Nanobody substitutions against Syd

The target is the protein Syd from Idiomarina loihiensis. Its binding site is largely helical, bordered by strands and loops, and combines hydrophobic side chains with several acidic ones.

Target sequence: MKTLEESIDALMTRYKENVPVRYTEYVEEWNSPIYGTVIDENTVEWTPCRQPEALNFDDLESALEMSFHQSIKTLFGRWYAGDLALDYQGHTISLLQTQSAEDGERLLENITGHILMKRRLKQPETVFIGLGSEDDGLLVTIDNQSGAVGLEWVGKEQHDVLSDSLAAWLDNCQPQVETDKNS

Starting nanobody sequence: EVQLVESGGGLVQAGGSLRLFCAASGFTVSDNYMAWLRQAPGKRREWVALIHSSGRTDYADSVKDRFTISRDNAKNTVSLQMNSLKPEDTAIYFCAAKIPYRWRSTEYDYWGQGTQVTVSS

Predicted complex (target, then binder):
């Protein structure tokens, strides 16, 4: 069976093949290593690149007194990329990525807020990895204890388990083929 | 659904102080990025202060050390304490929120109606 790293890399390859020109929001100050040709004041082409050093979760784990499931650390530590527009069983999902080391620090701040919310609500701890593109409150998350991939509304527990593992879930995701570059 | 309502604006003499409040309904302020922005007549809207969902704060250089953003999670409000006010601080002040799961977007998801602050010389 594929390792998680192999599943992530295979997805990135499928994405590049099916979405040969990829666009993301351009913010000059961000100076992301994925940025390529600037299209206009708000839009830039991007190409994924490997993180030279994987995003480090150690300080966050120490501060929160917890360990993150390895699949979360591997997902966010492997590539710099734009978010991936994916189809899973006919539904659109945006798989979250980080675009730079600085973007990774922003991700860790947001993970902190999410974990603190789960603790306040006395819910099982999850970490978001994706957004349902049709509704602002729908998250794709990993259950930190089990590694299960599921759907949850912000502030609620996972209500639908999609896969027992991230690797298996990613292998069943397909890139969305864009019909318009900037829509 | 989601509403942000500003209050506390008014007329104040230069060197004075005001405290702005933003009451939120339909979401929890501590789960989101909360910000104050302002727009002076004939100028672009500019960012003033931000409080992250983690609690970290950031300020525009023009207001650093004079303005303080804070939140009251029990009341679900954000406030902006403005000290040592200058005529240049005259503007409509807006409360805005950004959902943290879209941390890279430069656009705010929700906006209040704004409250006028006028600083006389």
């Amino acid at each position: 069976m594929k390792t998680l790293e192999e599943s992530i890399d295979a997805l990135m390859t499928r994405y590049k093949e099916n979405v040969p020109v990829r666009y993301t929001e351009y913010v000059e100050e961000w100076n992301s290593p994925i940025y390529g040709t600037v299209i206009d004041e708000n839009t830039v082409e991007w190409t994924p690149c490997r993180q030279p050093e994987a995003l480090n979760f150690d300080d966050l784990e120490s501060a929160l007194e917890m360990s993150f499931h390895q699949s979360i650390k591997t997902l966010f530590g492997r590539w710099y990329a734009g978010d991936l527009a994916l189809d899973y069983q006919g539904h659109t999902i945006s798989l979250l990525q980080t675009q730079s080391a600085e973007d990774g620090e922003r991700l860790l701040e947001n993970i902190t807020g999410h974990i603190l919310m789960k603790r306040r609500l006395k819910q099982p701890e999850t970490v978001f990895i994706g957004l349902g593109s049709e509704d602002d409150g729908l998250l794709v998350t990993i259950d930190n204890q089990s590694g299960a991939v599921g759907l949850e509304w912000v502030g609620k527990e996972q209500h639908d388990v999609l896969s027992d593992s991230l690797a298996a879930w990613l292998d069943n995701c397909q890139p969305q083929v864009e019909t318009d570059k900037n829509s | 659904e989601v509403q942000l309502v500003e209050s506390g604006g008014g007329l104040v003499q230069a060197g004075g102080s005001l405290r702005l409040f933003c009451a939120a309904s339909g979401f929890t302020v501590s789960d989101n990025y909360m910000a104050w922005l302002r727009q002076a007549p004939g100028k672009r809207r500019e960012w003033v202060a931000l409080i992250h969902s983690s609690g970290r704060t950031d300020y525009a250089d023009s207001v650093k050390d004079r303005f303080t953003i804070s939140r009251d999670n029990a009341k679900n409000t954000v406030s902006l304490q403005m000290n040592s006010l200058k005529p240049e601080d005259t503007a409509i002040y807006f409360c805005a929120a950004k959902i943290p799961y879209r941390w890279r977007s430069t656009e705010y998801d929700y906006w209040g109606q704004g409250t006028q602050v006028t600083v006389s010389s």

Every structure and every effect on binding reported here comes from computation, not from experiment. Residues are numbered sequentially along each chain, without an antibody numbering scheme.

In the starting model, the binder's CDR3 makes most of the contacts, with Y101 and W103 against hydrophobic residues and R102 and R104 paired with aspartates. CDR1 reaches target N110, M117 and R120, and CDR2 reaches target E109. Each round is built on and compared with the reference, the best design so far.

Round 1 makes I99T and S105K in CDR3, where I99 grazes target D136 and S105 grazes target E25. Predicted binding under this pair is greatly improved. T99 has no stable target contact and K105 still only grazes E25. Binder H52 gains packing against target E109, while Y101, W103 and T106 each lose a contact. These shifts do not explain so large a gain, and neither substitution is tested alone. Both enter the reference.

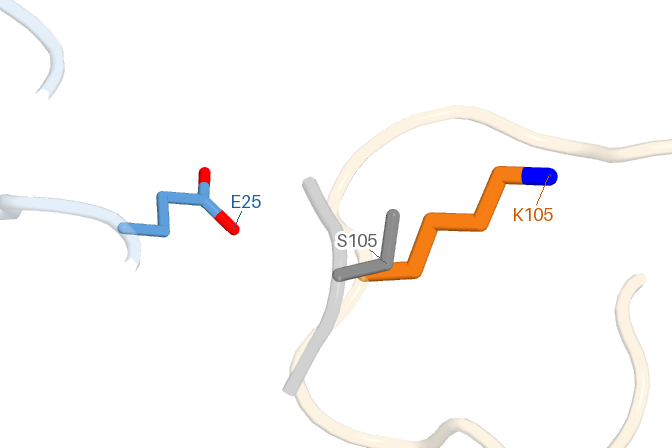
S105K beside target E25, with the old side chain in gray, the new one in orange and the target in blue. Only one of the repeated predictions is pictured each time, with dashes for its possible hydrogen bonds; a bond that most other predictions lack is treated as absent in the text.

Round 2 combines S53N in CDR2 with K105S. The outgoing residues lightly touch target G113 and E25, respectively. As for this pair, the binder is predicted to bind about as well as before. N53 skims target N110, G113 and H114, while binder H52 and S54 lose packing. The lysine at 105 appears dispensable, and the reference stays.

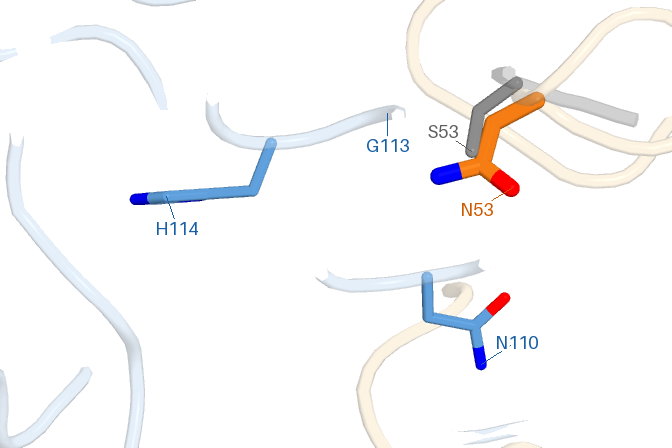
S53N with target N110, G113 and H114.

Round 3 makes S53H and P100H. S53 sits at the edge of target G113, while P100 in CDR3 rests on target N110 and hydrogen-bonds to it through the backbone. When both are applied, contact with the target should weaken sharply. The model gives no reliable placement, so there are no new contacts to read. Two bulky rings may crowd the same stretch of helix. Neither is kept.

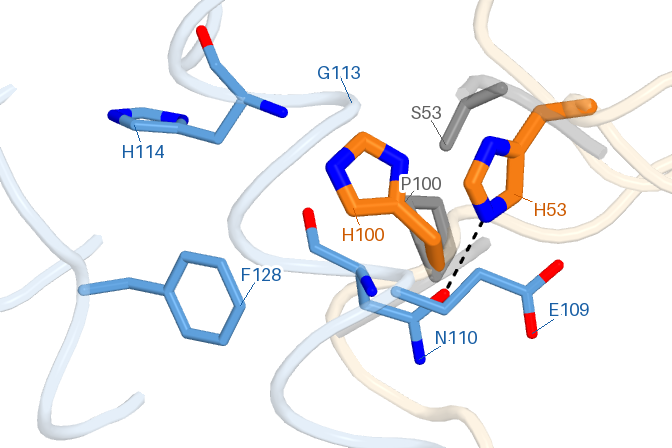
P100H and S53H with target E109, N110, G113, H114 and F128.

Round 4 pairs P100I with K105S, replacing the proline on target N110 and the lysine near target E25. Due to these substitutions, the modelled interaction is reinforced. I100 keeps both contacts with N110 and also packs against target H114, while S105 remains marginal. The longer hydrophobic reach of isoleucine is the likelier cause, since K105S brings no gain alongside S53N in round 2. The reference now carries T99 and I100, with serine back at 105.

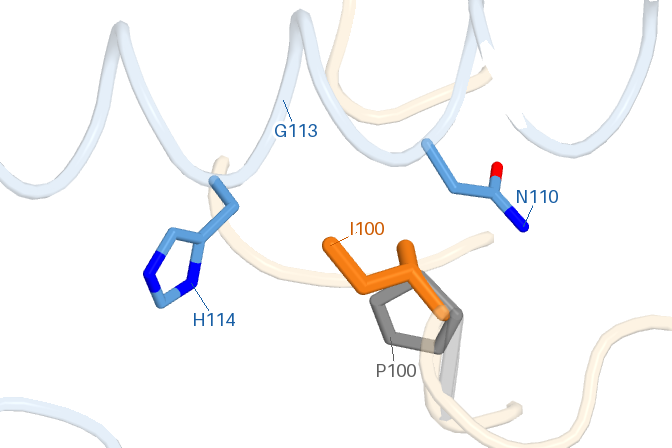
P100I with target N110, G113 and H114.

Round 5 makes S53A alone, removing a hydroxyl from the residue that brushes target G113. S53A is predicted to be binding-neutral. Alanine brushes G113 too. At target E109, binder S54 gains a hydrogen bond as R56 loses its packing and salt bridge. The hydroxyl at 53 seems to matter little, and the reference is unchanged.

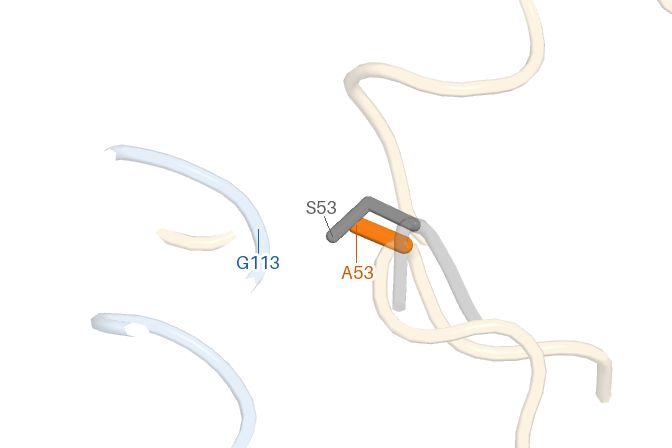
S53A with target G113.

Round 6 makes H52A, S53Q and R104K. In this reference, H52 and S53 only graze target E109 and G113. R104 lies against target W30, Q99 and D103, forms salt bridges with D83 and D103, and hydrogen-bonds to the Q97 backbone. Computed binding under the three substitutions is preserved. K104 loses W30 and the D103 salt bridge but keeps the rest. Q53 bonds to the backbone of target E109, binder S54 also engages E109, and framework R44 pairs with target E41. The gains may offset the losses. The reference stands.

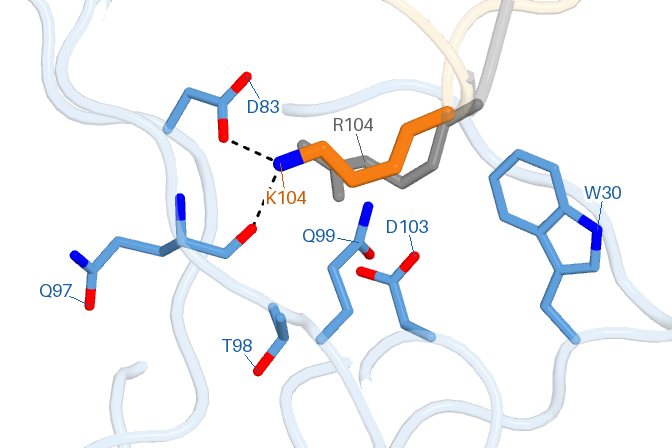
R104K with target W30, D83, Q97, T98, Q99 and D103.

Round 7 makes T106H in CDR3, where threonine lightly touches target E25. As for T106H, the binder ends up with about the same predicted affinity. H106 hydrogen-bonds to E25 and binder R102 pairs with target D136, but binder Y33 and R104 lose packing against target N110 and Q99, respectively. This looks like an even trade, and it is not adopted.

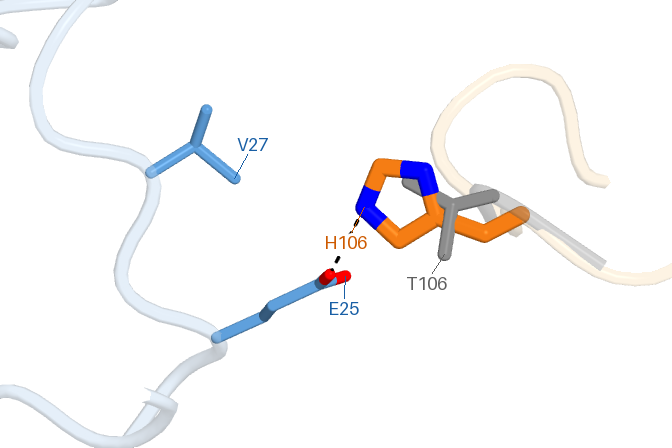
T106H with target E25 and V27.

Round 8 makes S53N, I100V and S105K. I100 lies against target N110 and H114, while the serines skim target G113 and E25. When these are applied, contact with the target should weaken. V100 holds N110 but no longer packs against H114, N53 stays marginal, and K105 finds no steady partner. Valine is one carbon shorter, which plausibly costs the packing, though neighbouring contacts shift too. The reference keeps I100.

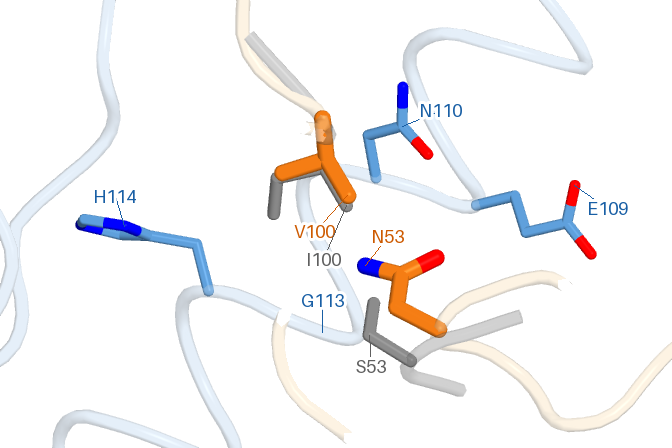
I100V and S53N with target E109, N110, G113 and H114.

Round 9 makes S54R, R56S and I100P. S54 grazes target E109 and T112, R56 packs and forms a salt bridge with E109, and I100 covers target N110 and H114. Due to this set, the predicted interaction is undermined. R54 lies against E109 and T112 without a salt bridge, S56 has no lasting contact, and P100 gives up H114. Either the lost charge pair or the lost packing could be responsible. The set is dropped.

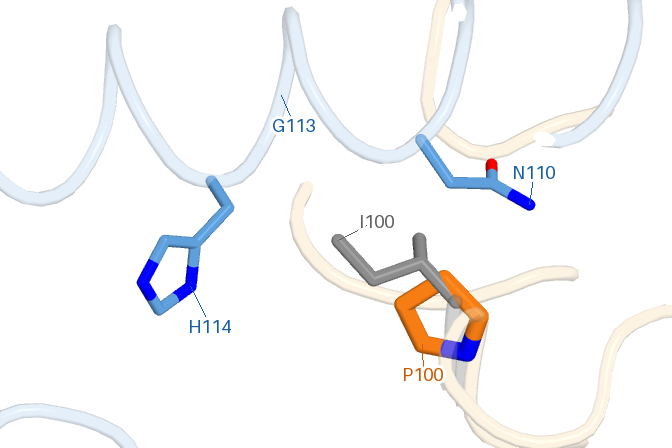
I100P with target N110, G113 and H114.

Round 10 makes S54T alone, at the CDR2 serine that skims target E109 and T112. S54T is a slight gain for predicted binding. T54 packs against T112, probably helped by its added methyl group. Further away, binder R102 pairs with target D136, W103 reaches target F128, and T106 hydrogen-bonds to target E25. T54 joins the reference.

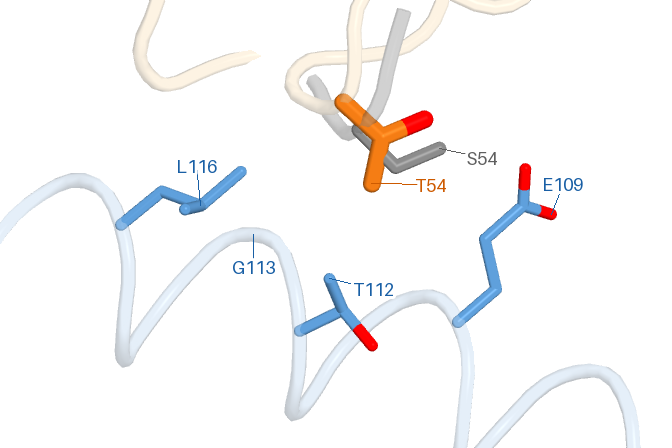
S54T with target E109, T112, G113 and L116.

Round 11 makes S53T, T54S and S105K. T54 rests on target T112, and the serines are loosely near target G113 and E25. Modelled binding under these substitutions is impaired. S54 packs and hydrogen-bonds with target E109 instead, while T53 and K105 hardly engage. Binder H52 loses its packing against target E109 and N110 and its hydrogen bond to N110. A less favorable CDR2 arrangement is possible, but no single cause is isolated. The reference holds.

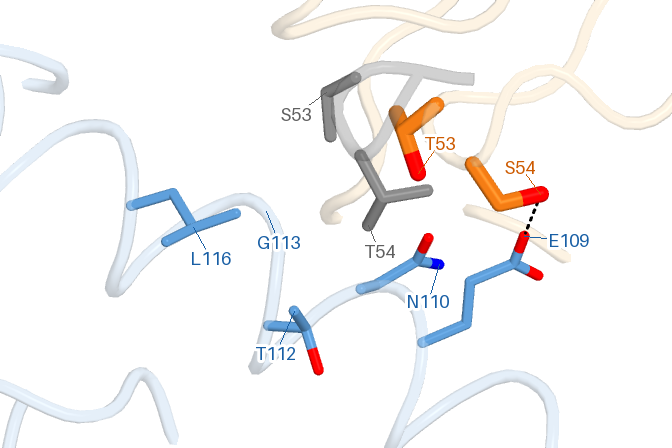
T54S and S53T with target E109, N110, T112, G113 and L116.

Round 12 makes T54S, R102Y and S105K. T54 contacts target T112, R102 lies against target L131 and pairs with D136, and S105 grazes target E25. As for this combination, the binder is expected to bind about as well as before. S54 keeps T112 and bonds to target E109, Y102 only brushes target D83 and L131, and K105 has no stable partner. Binder T106 loses its contacts too. The D136 salt bridge seems dispensable in this setting. Nothing is carried forward.

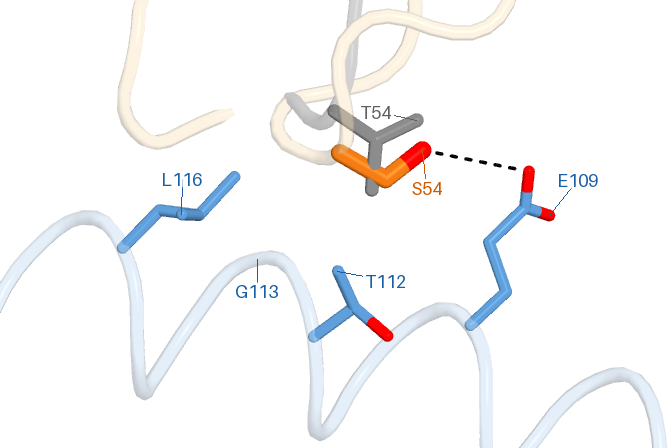
T54S with target E109, T112, G113 and L116.

Round 13 makes S53N, T54S and S105K, again replacing the threonine on target T112 and the serines near target G113 and E25. When these are applied, contact with the target should persist at about the same strength. N53 remains peripheral, S54 engages target E109, and binder H52 loses the same contacts as in round 11. Here, however, K105 forms a salt bridge with target E134 and binder R102 reaches target D83 and S94, which may compensate. The reference is retained.

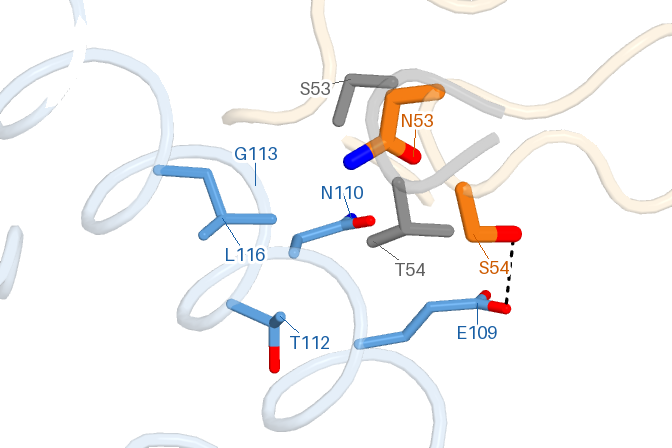
T54S and S53N with target E109, N110, T112, G113 and L116.

Round 14 makes S53M, T54S and I100P. S53 grazes target G113, T54 rests on T112, and I100 spans N110, G113 and H114. Due to these substitutions, the computed interaction is undermined. M53 packs against G113, but S54 only skims target E109 and P100 retains just N110. Binder H52 and R102 also change partners. Reduced packing along the helix is a likely reason, consistent with rounds 8 and 9. The set is not kept.

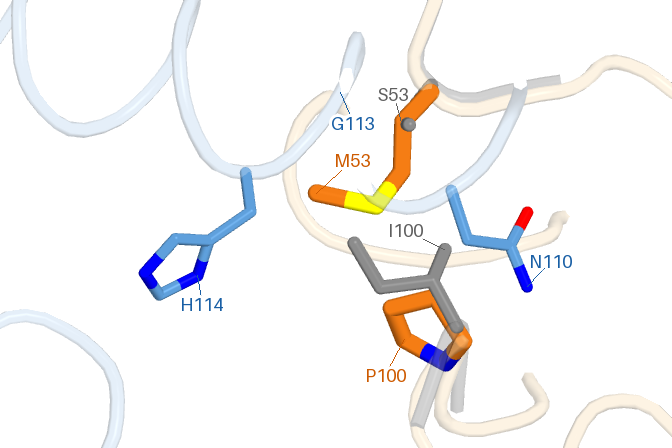
I100P and S53M with target N110, G113 and H114.

The best design overall is the reference from round 10, which differs from the start by S54T, I99T and P100I. It is predicted to bind far better than the starting nanobody, and its interface is modelled with confidence.

Final sequence: EVQLVESGGGLVQAGGSLRLFCAASGFTVSDNYMAWLRQAPGKRREWVALIHSTGRTDYADSVKDRFTISRDNAKNTVSLQMNSLKPEDTAIYFCAAKTIYRWRSTEYDYWGQGTQVTVSS

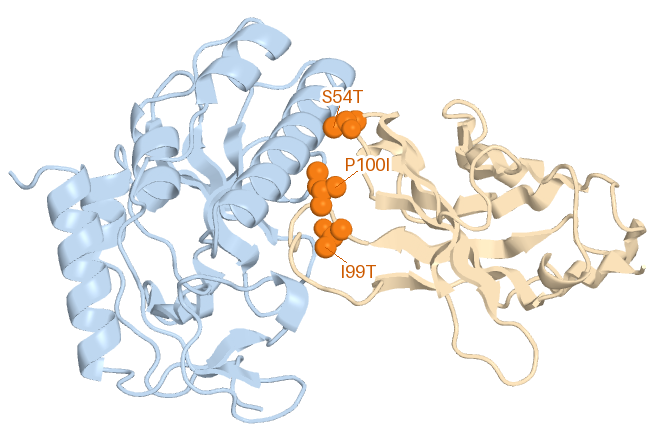
The final complex, with the target in pale blue, the binder in pale orange and the side chains that differ from the start as orange spheres.

Against Syd, the predictions favor an interface carried by CDR3. Aromatic Y101 meets target H114, F128, L139 and V154, and W103 meets target L96, R106, L107 and F128, though neither is varied here. A positive side chain at 104 suits target D83 and D103, with lysine tolerated in one combination. At 100, the favored residue is isoleucine, hydrophobic and long enough to reach from target N110 to H114. T99 accompanies the largest gain, for reasons the contacts leave open.

Around that core, the predictions slightly favor threonine at 54 against target T112, and the best design retains salt bridges from binder R56 to target E109 and from binder D31 to target R120. Binder positions 102, 105 and 106 appear more tolerant, and 53 accepts alanine. The predictions disfavor histidines at 53 and 100 together, the combination of S53T, T54S and S105K, and every tested set that replaces I100 with valine or proline.